# Chemistry of an antibody interface on LOB domain-containing protein 29

## The problem posed by the site

The target was LOB domain-containing protein 29 from the Pentapetalae, a member of a plant-specific family of transcription factors. The site combined two unlike surfaces. Arg18, Arg19 and Lys20 formed a strongly basic stretch, while Phe16, Leu17, Val26 and Phe27 offered greasy contacts close by. Ser50, on a neighbouring helix, added a polar edge. A binder therefore had to answer positive charge without giving up hydrophobic cover.

Target: MKMRGCGNSPCGACKFLRRKCVKGCVFSPYFSYEQAAANFAAIHRVFGASNVAKLLAHLPMSDRSQAAVTVSYEAQARLQDPIYGCVSHIFALQQQVVNLQAQLAALKEEAAAHELSS

The binder was an antibody Fv with a heavy chain (HC) and a light chain (LC), each numbered sequentially from its first residue.

Starting design: VH: QVQLQQPGSELVRPGASVKLSCKASGYSISFDLVHWVKQRPGQGLEWIGNIDTYNGDTNYNEKFKRKATLTVDTSSNTAYMELSSLTSEDSAVYFCTVLPEPYWGQGTSVTVSS VL: DVVMTQTPLSLPVSLGDQASISCRSSQSVNESDGYNYLHWYLQKPGQSPKLLIYKISNRYSGVPDRFSGSGSGTDFTLKISRVEAEDLGVYFCSQERNFRLTFGGGTKLEIK

The two are predicted to dock like this:
Amino acid sequence: MKMRGCGNSPCGACKFLRRKCVKGCVFSPYFSYEQAAANFAAIHRVFGASNVAKLLAHLPMSDRSQAAVTVSYEAQARLQDPIYGCVSHIFALQQQVVNLQAQLAALKEEAAAHELSS
Amino acid sequence: QVQLQQPGSELVRPGASVKLSCKASGYSISFDLVHWVKQRPGQGLEWIGNIDTYNGDTNYNEKFKRKATLTVDTSSNTAYMELSSLTSEDSAVYFCTVLPEPYWGQGTSVTVSS
Amino acid sequence: DVVMTQTPLSLPVSLGDQASISCRSSQSVNESDGYNYLHWYLQKPGQSPKLLIYKISNRYSGVPDRFSGSGSGTDFTLKISRVEAEDLGVYFCSQERNFRLTFGGGTKLEIK
Repeated sequence: MKMRGCGNSPCGACKFLRRKCVKGCVFSPYFSYEQAAANFAAIHRVFGASNVAKLLAHLPMSDRSQAAVTVSYEAQARLQDPIYGCVSHIFALQQQVVNLQAQLAALKEEAAAHELSS
Repeated sequence: QVQLQQPGSELVRPGASVKLSCKASGYSISFDLVHWVKQRPGQGLEWIGNIDTYNGDTNYNEKFKRKATLTVDTSSNTAYMELSSLTSEDSAVYFCTVLPEPYWGQGTSVTVSS
Repeated sequence: DVVMTQTPLSLPVSLGDQASISCRSSQSVNESDGYNYLHWYLQKPGQSPKLLIYKISNRYSGVPDRFSGSGSGTDFTLKISRVEAEDLGVYFCSQERNFRLTFGGGTKLEIK
């Protein structure tokens, strides 16, 4: 039986894993972008490709895209901080929220001032 | 710790078959390409073939198509190679390996002796 | 399949010598992703092969910087700048194009 491919190019996961990418590959819809192979290296090191394949296969199709993003993010975070992973980003995200709230407040003040001058 | 575990040795008679195991520990092999490699004493490495553990597809070196049969049992996390109609030419060390890390088993020494 | 021709078959050295091992492929080992999947392994007696160099010139984790790989097209070289006792053994080049592995015949690095 001839193998069925993921079109003419393997997805990033299969490219990294040095395996043939066949039709029905669980990773192909979510790891076919530029740099997907590099991101998948982190996923494989932290979680293992087989574990992520099982996770995605058991999720509804509608959840899989977000799950792929989430495991990619957590894998990268764990490579930077093996103990805390994405928890170390809590303070950065809190500061980003504070900054965005300040930016929103400034835009609202600007809009109110514009209304008064018009 | 990730390992590919292979039995150390097998002693078998000419004409028999032997089924060699390659059990993964520390990770699941359910989405890998498992390669098998032969090495006769004092000789180089010969690729036998591979098996895709996700869909069961196999690729063989033409030299080994009638000698080796590759299977996988993902529920036991084990890849297998069966060697049939054994002769003295089959006496060798047989490795399993998974890329790209790579992981290599320590090899099984098969001795075919009357 | 890609045939790998490795020379020399035996390389006697004194400790501290430079060593150079050549590997030639019968055709390109370049994959569609642009990389050359040409690797070098060291095998000691009774052990499995250990990766030294991957994709021509990249040292594997824990491999000393006295090991270097180079090459292009179909001609590849492994160099050891100062041979130590731990470096003795058999060296193999390998390739994995189209998911089919082939290996050079090996070079035994041994004491004169």

In this first template, HC Phe31 covered the greasy patch, HC Asp52 formed a salt bridge with target Arg19, and LC Glu31 and Glu96 did the same with target Arg18. All structures and outcomes described here were computed, not measured, and may be mistaken. Each variant was compared with the template, the best design up to that point.

## CDR-H1 and the flanking loops

The first variant combined HC Ser30Glu with HC Phe31Tyr and was predicted to bind far worse, so the template stayed. Ser30 had hydrogen-bonded to target Ser50 through both backbone and side chain. Phe31 had packed against Cys14, Leu17, Arg19, Val26, Phe27, Ser50 and Ala53, with a backbone hydrogen bond to Ser50. No trustworthy placement was predicted for the new pair. The larger, charged Glu30 may have suited the Ser50 edge poorly, but the pairing left this open.

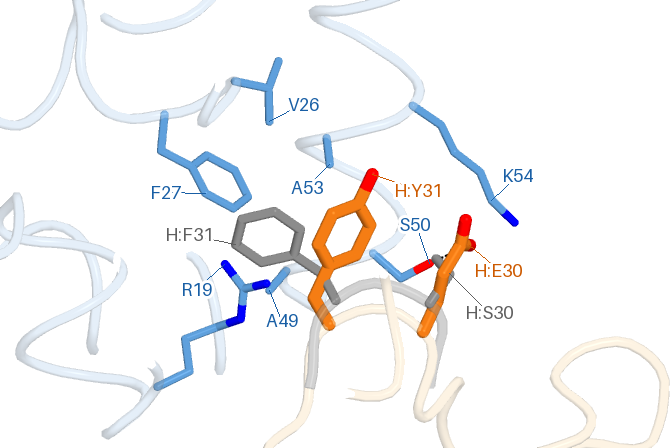
HC Phe31Tyr and Ser30Glu near target Arg19, Val26, Phe27 and Ser50, with the old side chains in gray, the new ones in orange and the target in blue. Here and below, any dashes link polar atoms that lie close in one sampled model; the text goes by what most predictions agree on, which may be fewer bonds.

HC Asp57Gln was then paired with LC Asp33Leu. This variant was far inferior by the score and was not adopted. HC Asp57 had made no steady contact, whereas LC Asp33 had lain against target Lys15. The swap to leucine removed a negative charge beside a lysine, a plausible cost, although the model gave no dependable pose.

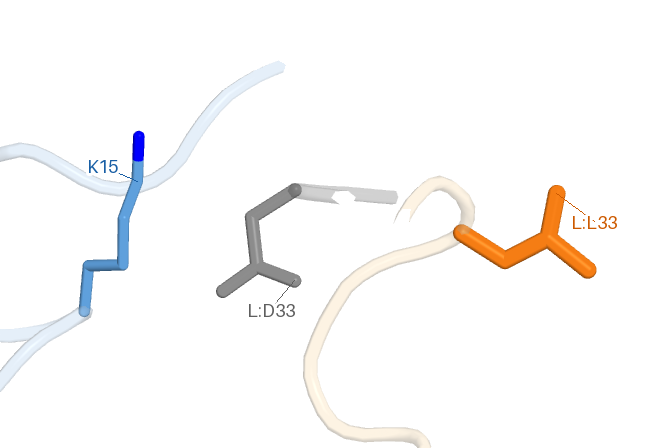
LC Asp33Leu beside target Lys15, laid onto the earlier design's pose.

## The basic loop from Arg18 to Lys20

HC Asp52Gly and LC Phe99Leu came together next, and the pair was expected to reduce affinity greatly. The template was kept. Glycine could not replace Asp52's salt bridge with target Arg19. LC Phe99 had packed on Arg18, Arg19 and Lys20, and leucine offered no aromatic face to these cations. Either loss might have mattered, and the uncertain pose could not separate them.

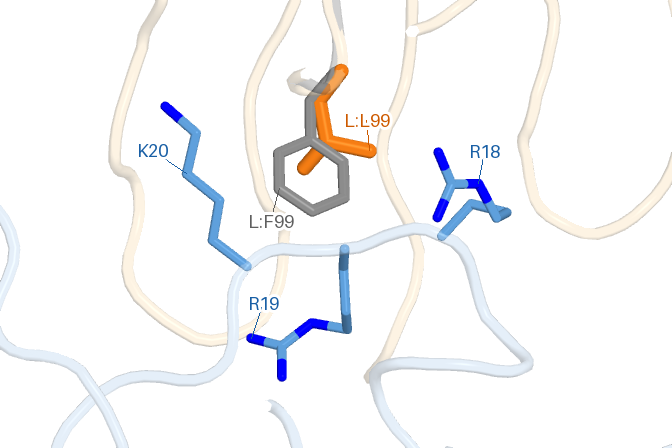
LC Phe99Leu at target Arg18, Arg19 and Lys20, laid onto the earlier design's pose.

The variant with HC Phe31Gln and LC Phe99Asp was predicted to bind far worse, leaving the template in place. Both swaps replaced an aromatic ring with a smaller polar or charged group. Asp99 did bring negative charge to the basic loop, but charge alone apparently did not make up for the lost aromatic surfaces. Again, the interface was not resolved with confidence.

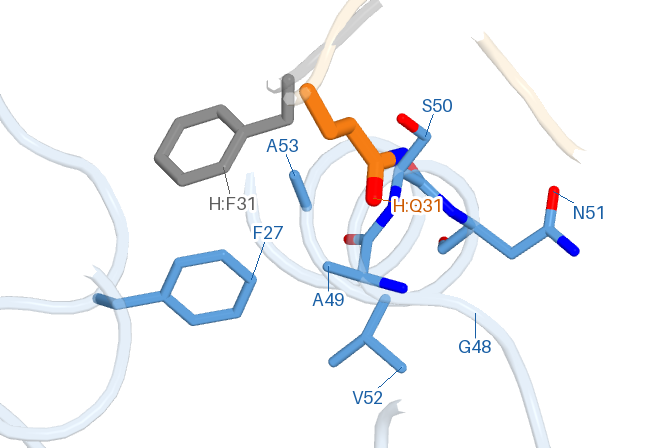
HC Phe31Gln near target Phe27, Ala49, Ser50 and Ala53, laid onto the earlier design's pose.

HC Ser30Gln was joined by LC Phe99Gln, and the result was far inferior by the score. Nothing was carried forward. Ser30's hydrogen bonds to target Ser50 and Phe99's packing on the basic loop were both put at risk. Glutamine is polar but not aromatic, which may explain part of the drop; the predicted complex was too unsure to show more.

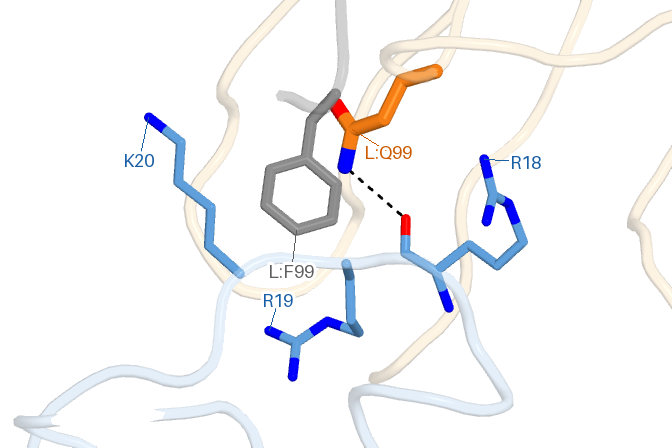
LC Phe99Gln at target Arg18, Arg19 and Lys20.

With HC Leu33Glu and LC Phe99Leu, affinity was expected to fall sharply, and the template remained. HC Leu33 had packed on target Arg19. Glutamate might look attractive beside an arginine, yet it also put a charge where a hydrophobic side chain had been. Since LC Phe99 changed too, the fault could not be assigned, and no reliable pose emerged.

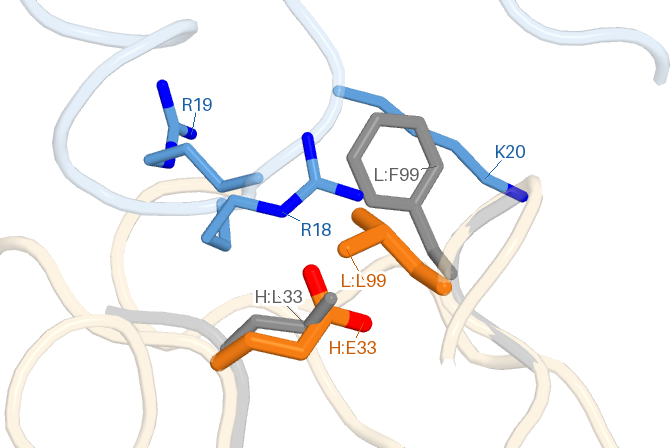
LC Phe99Leu and HC Leu33Glu near target Arg18, Arg19 and Lys20, laid onto the earlier design's pose.

## From the Ser50 edge to CDR-H3

The swaps HC Ser28Arg and LC Tyr37Phe gave a variant predicted to bind far worse, and it was set aside. Ser28 had made a backbone hydrogen bond to target Ser50 and another hydrogen bond to target Lys54. Arginine placed positive charge near that lysine, so repulsion was a reasonable suspicion. LC Tyr37 had packed on Arg18, and losing its hydroxyl may also have counted. The new contacts could not be read with confidence.

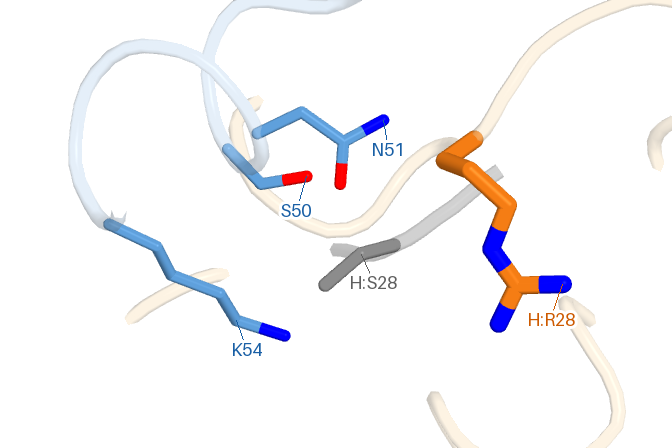
HC Ser28Arg near target Ser50, Asn51 and Lys54.

HC Pro100Arg and LC Asp33Asn together were inferior by the score, a plain loss rather than a large one, and the template held. Here the pose could be read. Arg100 kept Pro100's packing on target Phe16 and Leu17, and added packing and a hydrogen bond to His44. HC Leu99 also gained a backbone hydrogen bond to Arg18. However, the binder shifted: HC Ser28 lost its bonds to Ser50 and Lys54, Ser30 lost its backbone bond to Ser50, and LC Asn33 left Lys15 for a slight contact with Asn8. The local gains seemingly did not repay these losses.

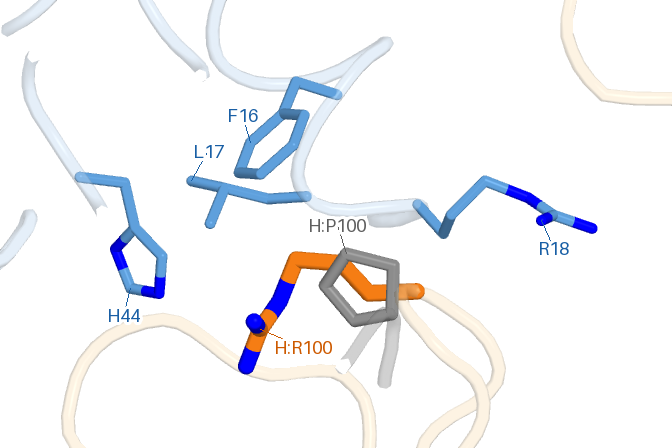
HC Pro100Arg near target Phe16, Leu17, Arg18 and His44.

A variant with two CDR-H2 swaps, HC Asp52Thr and HC Asp57Gly, was expected to reduce affinity greatly and was not kept. Asp57 had no steady partner on the target, so the loss of Asp52's charge opposite Arg19 was the likelier cause. The model's uncertainty about the pose kept this an inference.

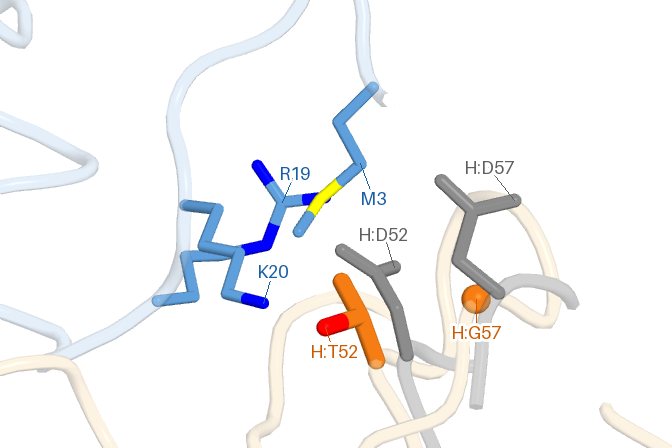
HC Asp52Thr and Asp57Gly near target Met3, Arg19 and Lys20, laid onto the earlier design's pose.

HC Asp52Ser, tried with HC Leu99Met, was also far inferior by the score, and the template did not change. Serine is polar but uncharged, so it could not restore the salt bridge to target Arg19. Leu99 had packed on Arg18; methionine is also hydrophobic, and its share of the loss was unclear without a firm pose.

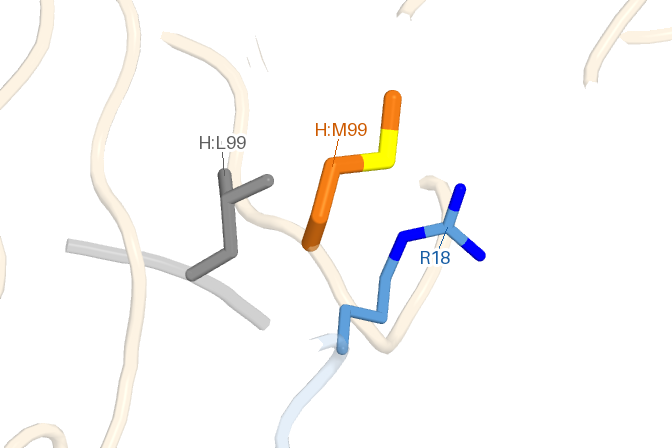
HC Leu99Met beside target Arg18.

## CDR-H2, CDR-L3 and the CDR-H1 tip

HC Tyr54Asn and LC Phe99Tyr were combined next, and the variant was predicted to bind better. Both swaps entered the new template. LC Tyr99 kept the packing on target Arg18, Arg19 and Lys20, and its hydroxyl added polarity to an aromatic ring suited to a basic surface. HC Tyr54 had only grazed Arg19, Gly24 and Val26, and Asn54 touched Arg19 alone. HC Ser28 lost its hydrogen bond to Lys54. The contacts did not show which swap brought the gain.

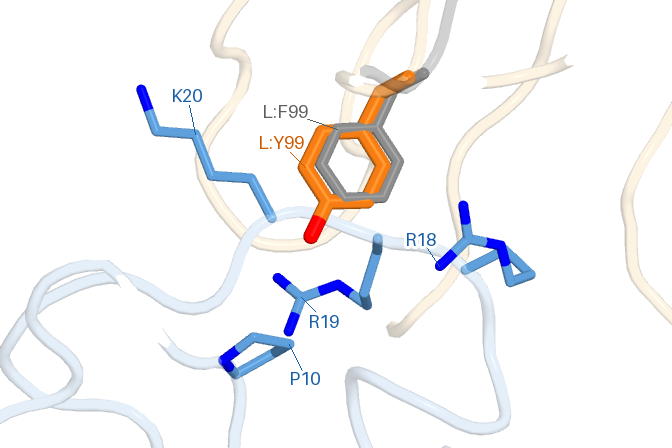
LC Phe99Tyr near target Pro10, Arg18, Arg19 and Lys20.

On this template, HC Ser30Gly and HC Phe31Tyr were predicted to bind far better together, and both were carried forward. Gly30 gave up Ser30's hydrogen bonds to target Ser50, keeping only a slight touch. Tyr31 still packed on Arg19, Val26, Phe27 and Ala53, exchanged Leu17 for Cys25 and Ala49, and gained a side-chain hydrogen bond to the backbone of Val26. HC Ile29 took up a backbone hydrogen bond to Ser50 as those from Ser28 and Phe31 disappeared. A ring that could both pack and hydrogen-bond probably helped, but the role of Gly30 was not isolated.

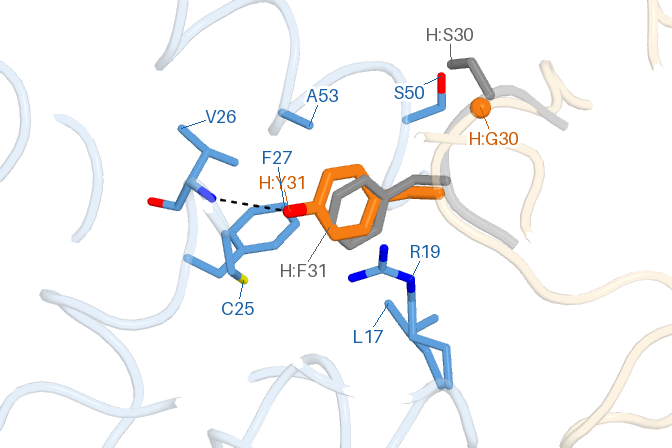
HC Phe31Tyr and Ser30Gly near target Arg19, Cys25, Val26, Phe27 and Ser50.

HC Leu33Asp accompanied LC Ser32Asn, and this variant was expected to reduce affinity greatly; the template stood. LC Ser32 had only brushed target Pro10, while HC Leu33 had packed on Arg19. Exchanging a hydrophobic side chain for a small charged one was the more likely problem, though no secure pose supported the point.

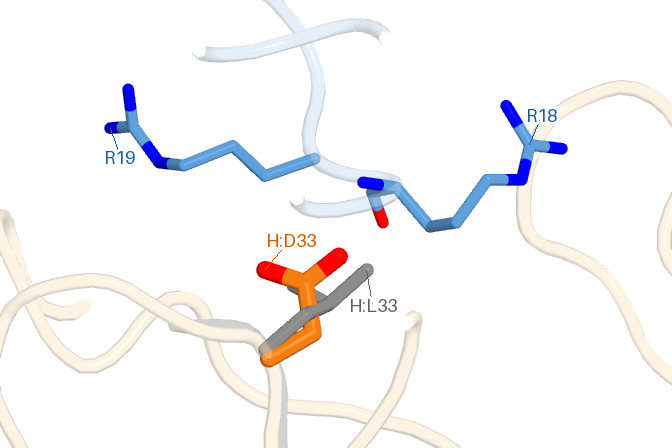
HC Leu33Asp near target Arg18 and Arg19, laid onto the earlier design's pose.

## The ring at position 31 and its surroundings

HC Tyr31His and LC Asp33Tyr made a variant that was far inferior by the score, so neither swap was retained. Histidine is aromatic but smaller and more polar than tyrosine, and may have covered the greasy patch less well. LC Tyr33 also lacked the negative charge that Asp33 had held near target Lys15. The prediction offered no settled interface by which to weigh the two.

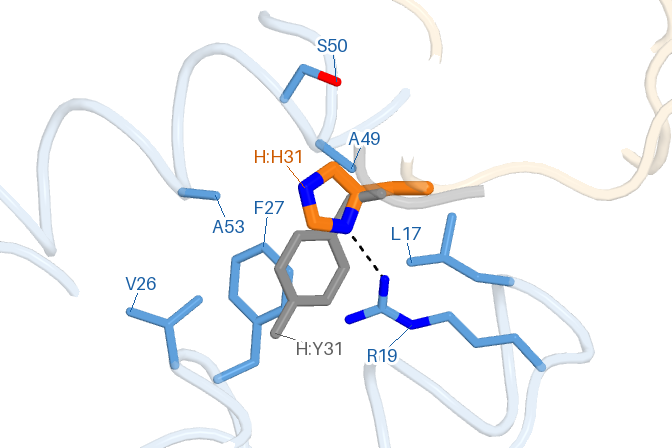
HC Tyr31His near target Arg19, Val26, Phe27, Ser50 and Ala53.

HC Tyr31Phe was paired with HC Glu101Leu. The variant was predicted to bind far worse, and the template was unchanged, although this time the pose was clear. Phe31 packed broadly, on target Leu17, Arg19, Val26, Phe27, Ala49, Ser50 and Ala53, but without the hydrogen bond to Val26. HC Ile29 lost its bond to Ser50. Leu101 packed on His44 where Glu101 had hydrogen-bonded to it. Lost polar contacts thus probably outweighed retained hydrophobic ones.

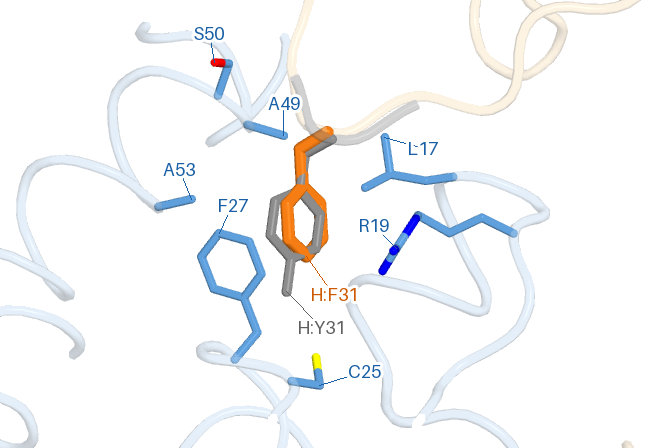
HC Tyr31Phe near target Leu17, Arg19, Phe27, Ala49 and Ser50.

HC Ser28Gly and LC Glu96Leu formed a variant expected to reduce affinity greatly, and it was not adopted. Ser28 by then touched target Ser50 and Asn51 only lightly. LC Glu96 had engaged Arg18 through a salt bridge, packing and a backbone hydrogen bond. Leucine removed the charge, the likelier source of the loss, though the pose was again doubtful.

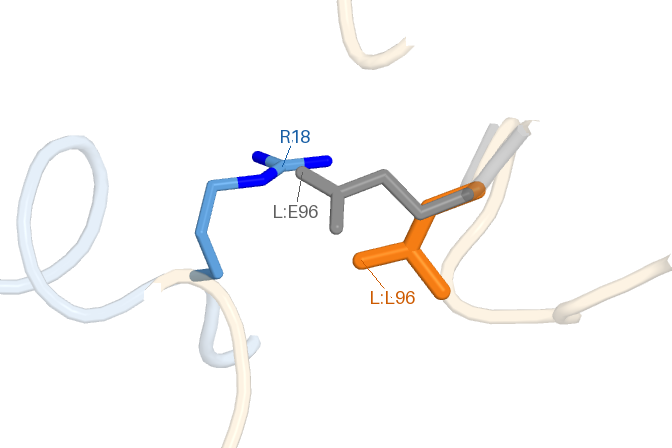
LC Glu96Leu beside target Arg18, laid onto the earlier design's pose.

The best design overall therefore carried HC Ser30Gly, Phe31Tyr and Tyr54Asn with LC Phe99Tyr, and was predicted to bind far better than the starting antibody.

Final design: VH: QVQLQQPGSELVRPGASVKLSCKASGYSIGYDLVHWVKQRPGQGLEWIGNIDTNNGDTNYNEKFKRKATLTVDTSSNTAYMELSSLTSEDSAVYFCTVLPEPYWGQGTSVTVSS VL: DVVMTQTPLSLPVSLGDQASISCRSSQSVNESDGYNYLHWYLQKPGQSPKLLIYKISNRYSGVPDRFSGSGSGTDFTLKISRVEAEDLGVYFCSQERNYRLTFGGGTKLEIK

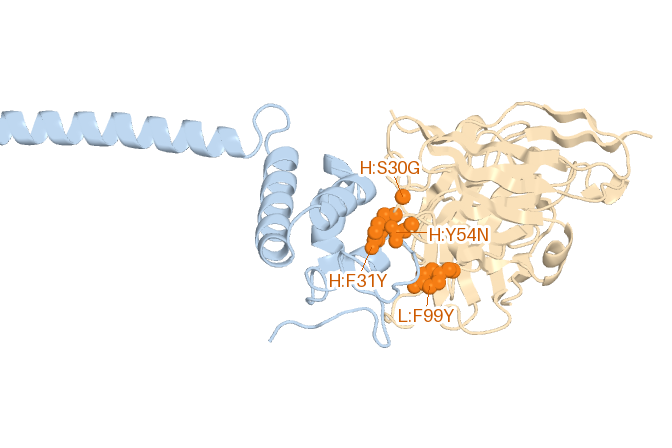
The whole final complex, with the target in pale blue, the binder in pale orange and the side chains that differ from the start as orange spheres.

## What this target wants from a binder

The predictions favored an aromatic ring with a hydroxyl at HC position 31, set against target Arg19, Val26 and Phe27. Tyrosine did well beside Gly30 but not beside Glu30 in the earlier template, so its neighbour may matter. Glutamine and histidine fared badly there, each alongside a second swap.

The basic loop appeared to want both charge and aromatic cover. HC Asp52 facing Arg19, and LC Glu96 facing Arg18, were best left acidic: glycine, threonine and serine at the first, and leucine at the second, all appeared in much weaker variants. At LC position 99, tyrosine was favored, while leucine, glutamine and aspartate were not. Negative charge was not welcome everywhere, since HC Leu33 appeared to serve better than glutamate or aspartate, even near Arg19.

At the edges, the predictions favored keeping LC Asp33 near Lys15, HC Glu101 near His44, and HC Pro100 on Phe16 and Leu17. They also advised against arginine at HC position 28, near Lys54. These lessons remain tentative, because every variant carried two swaps and many gave no dependable pose.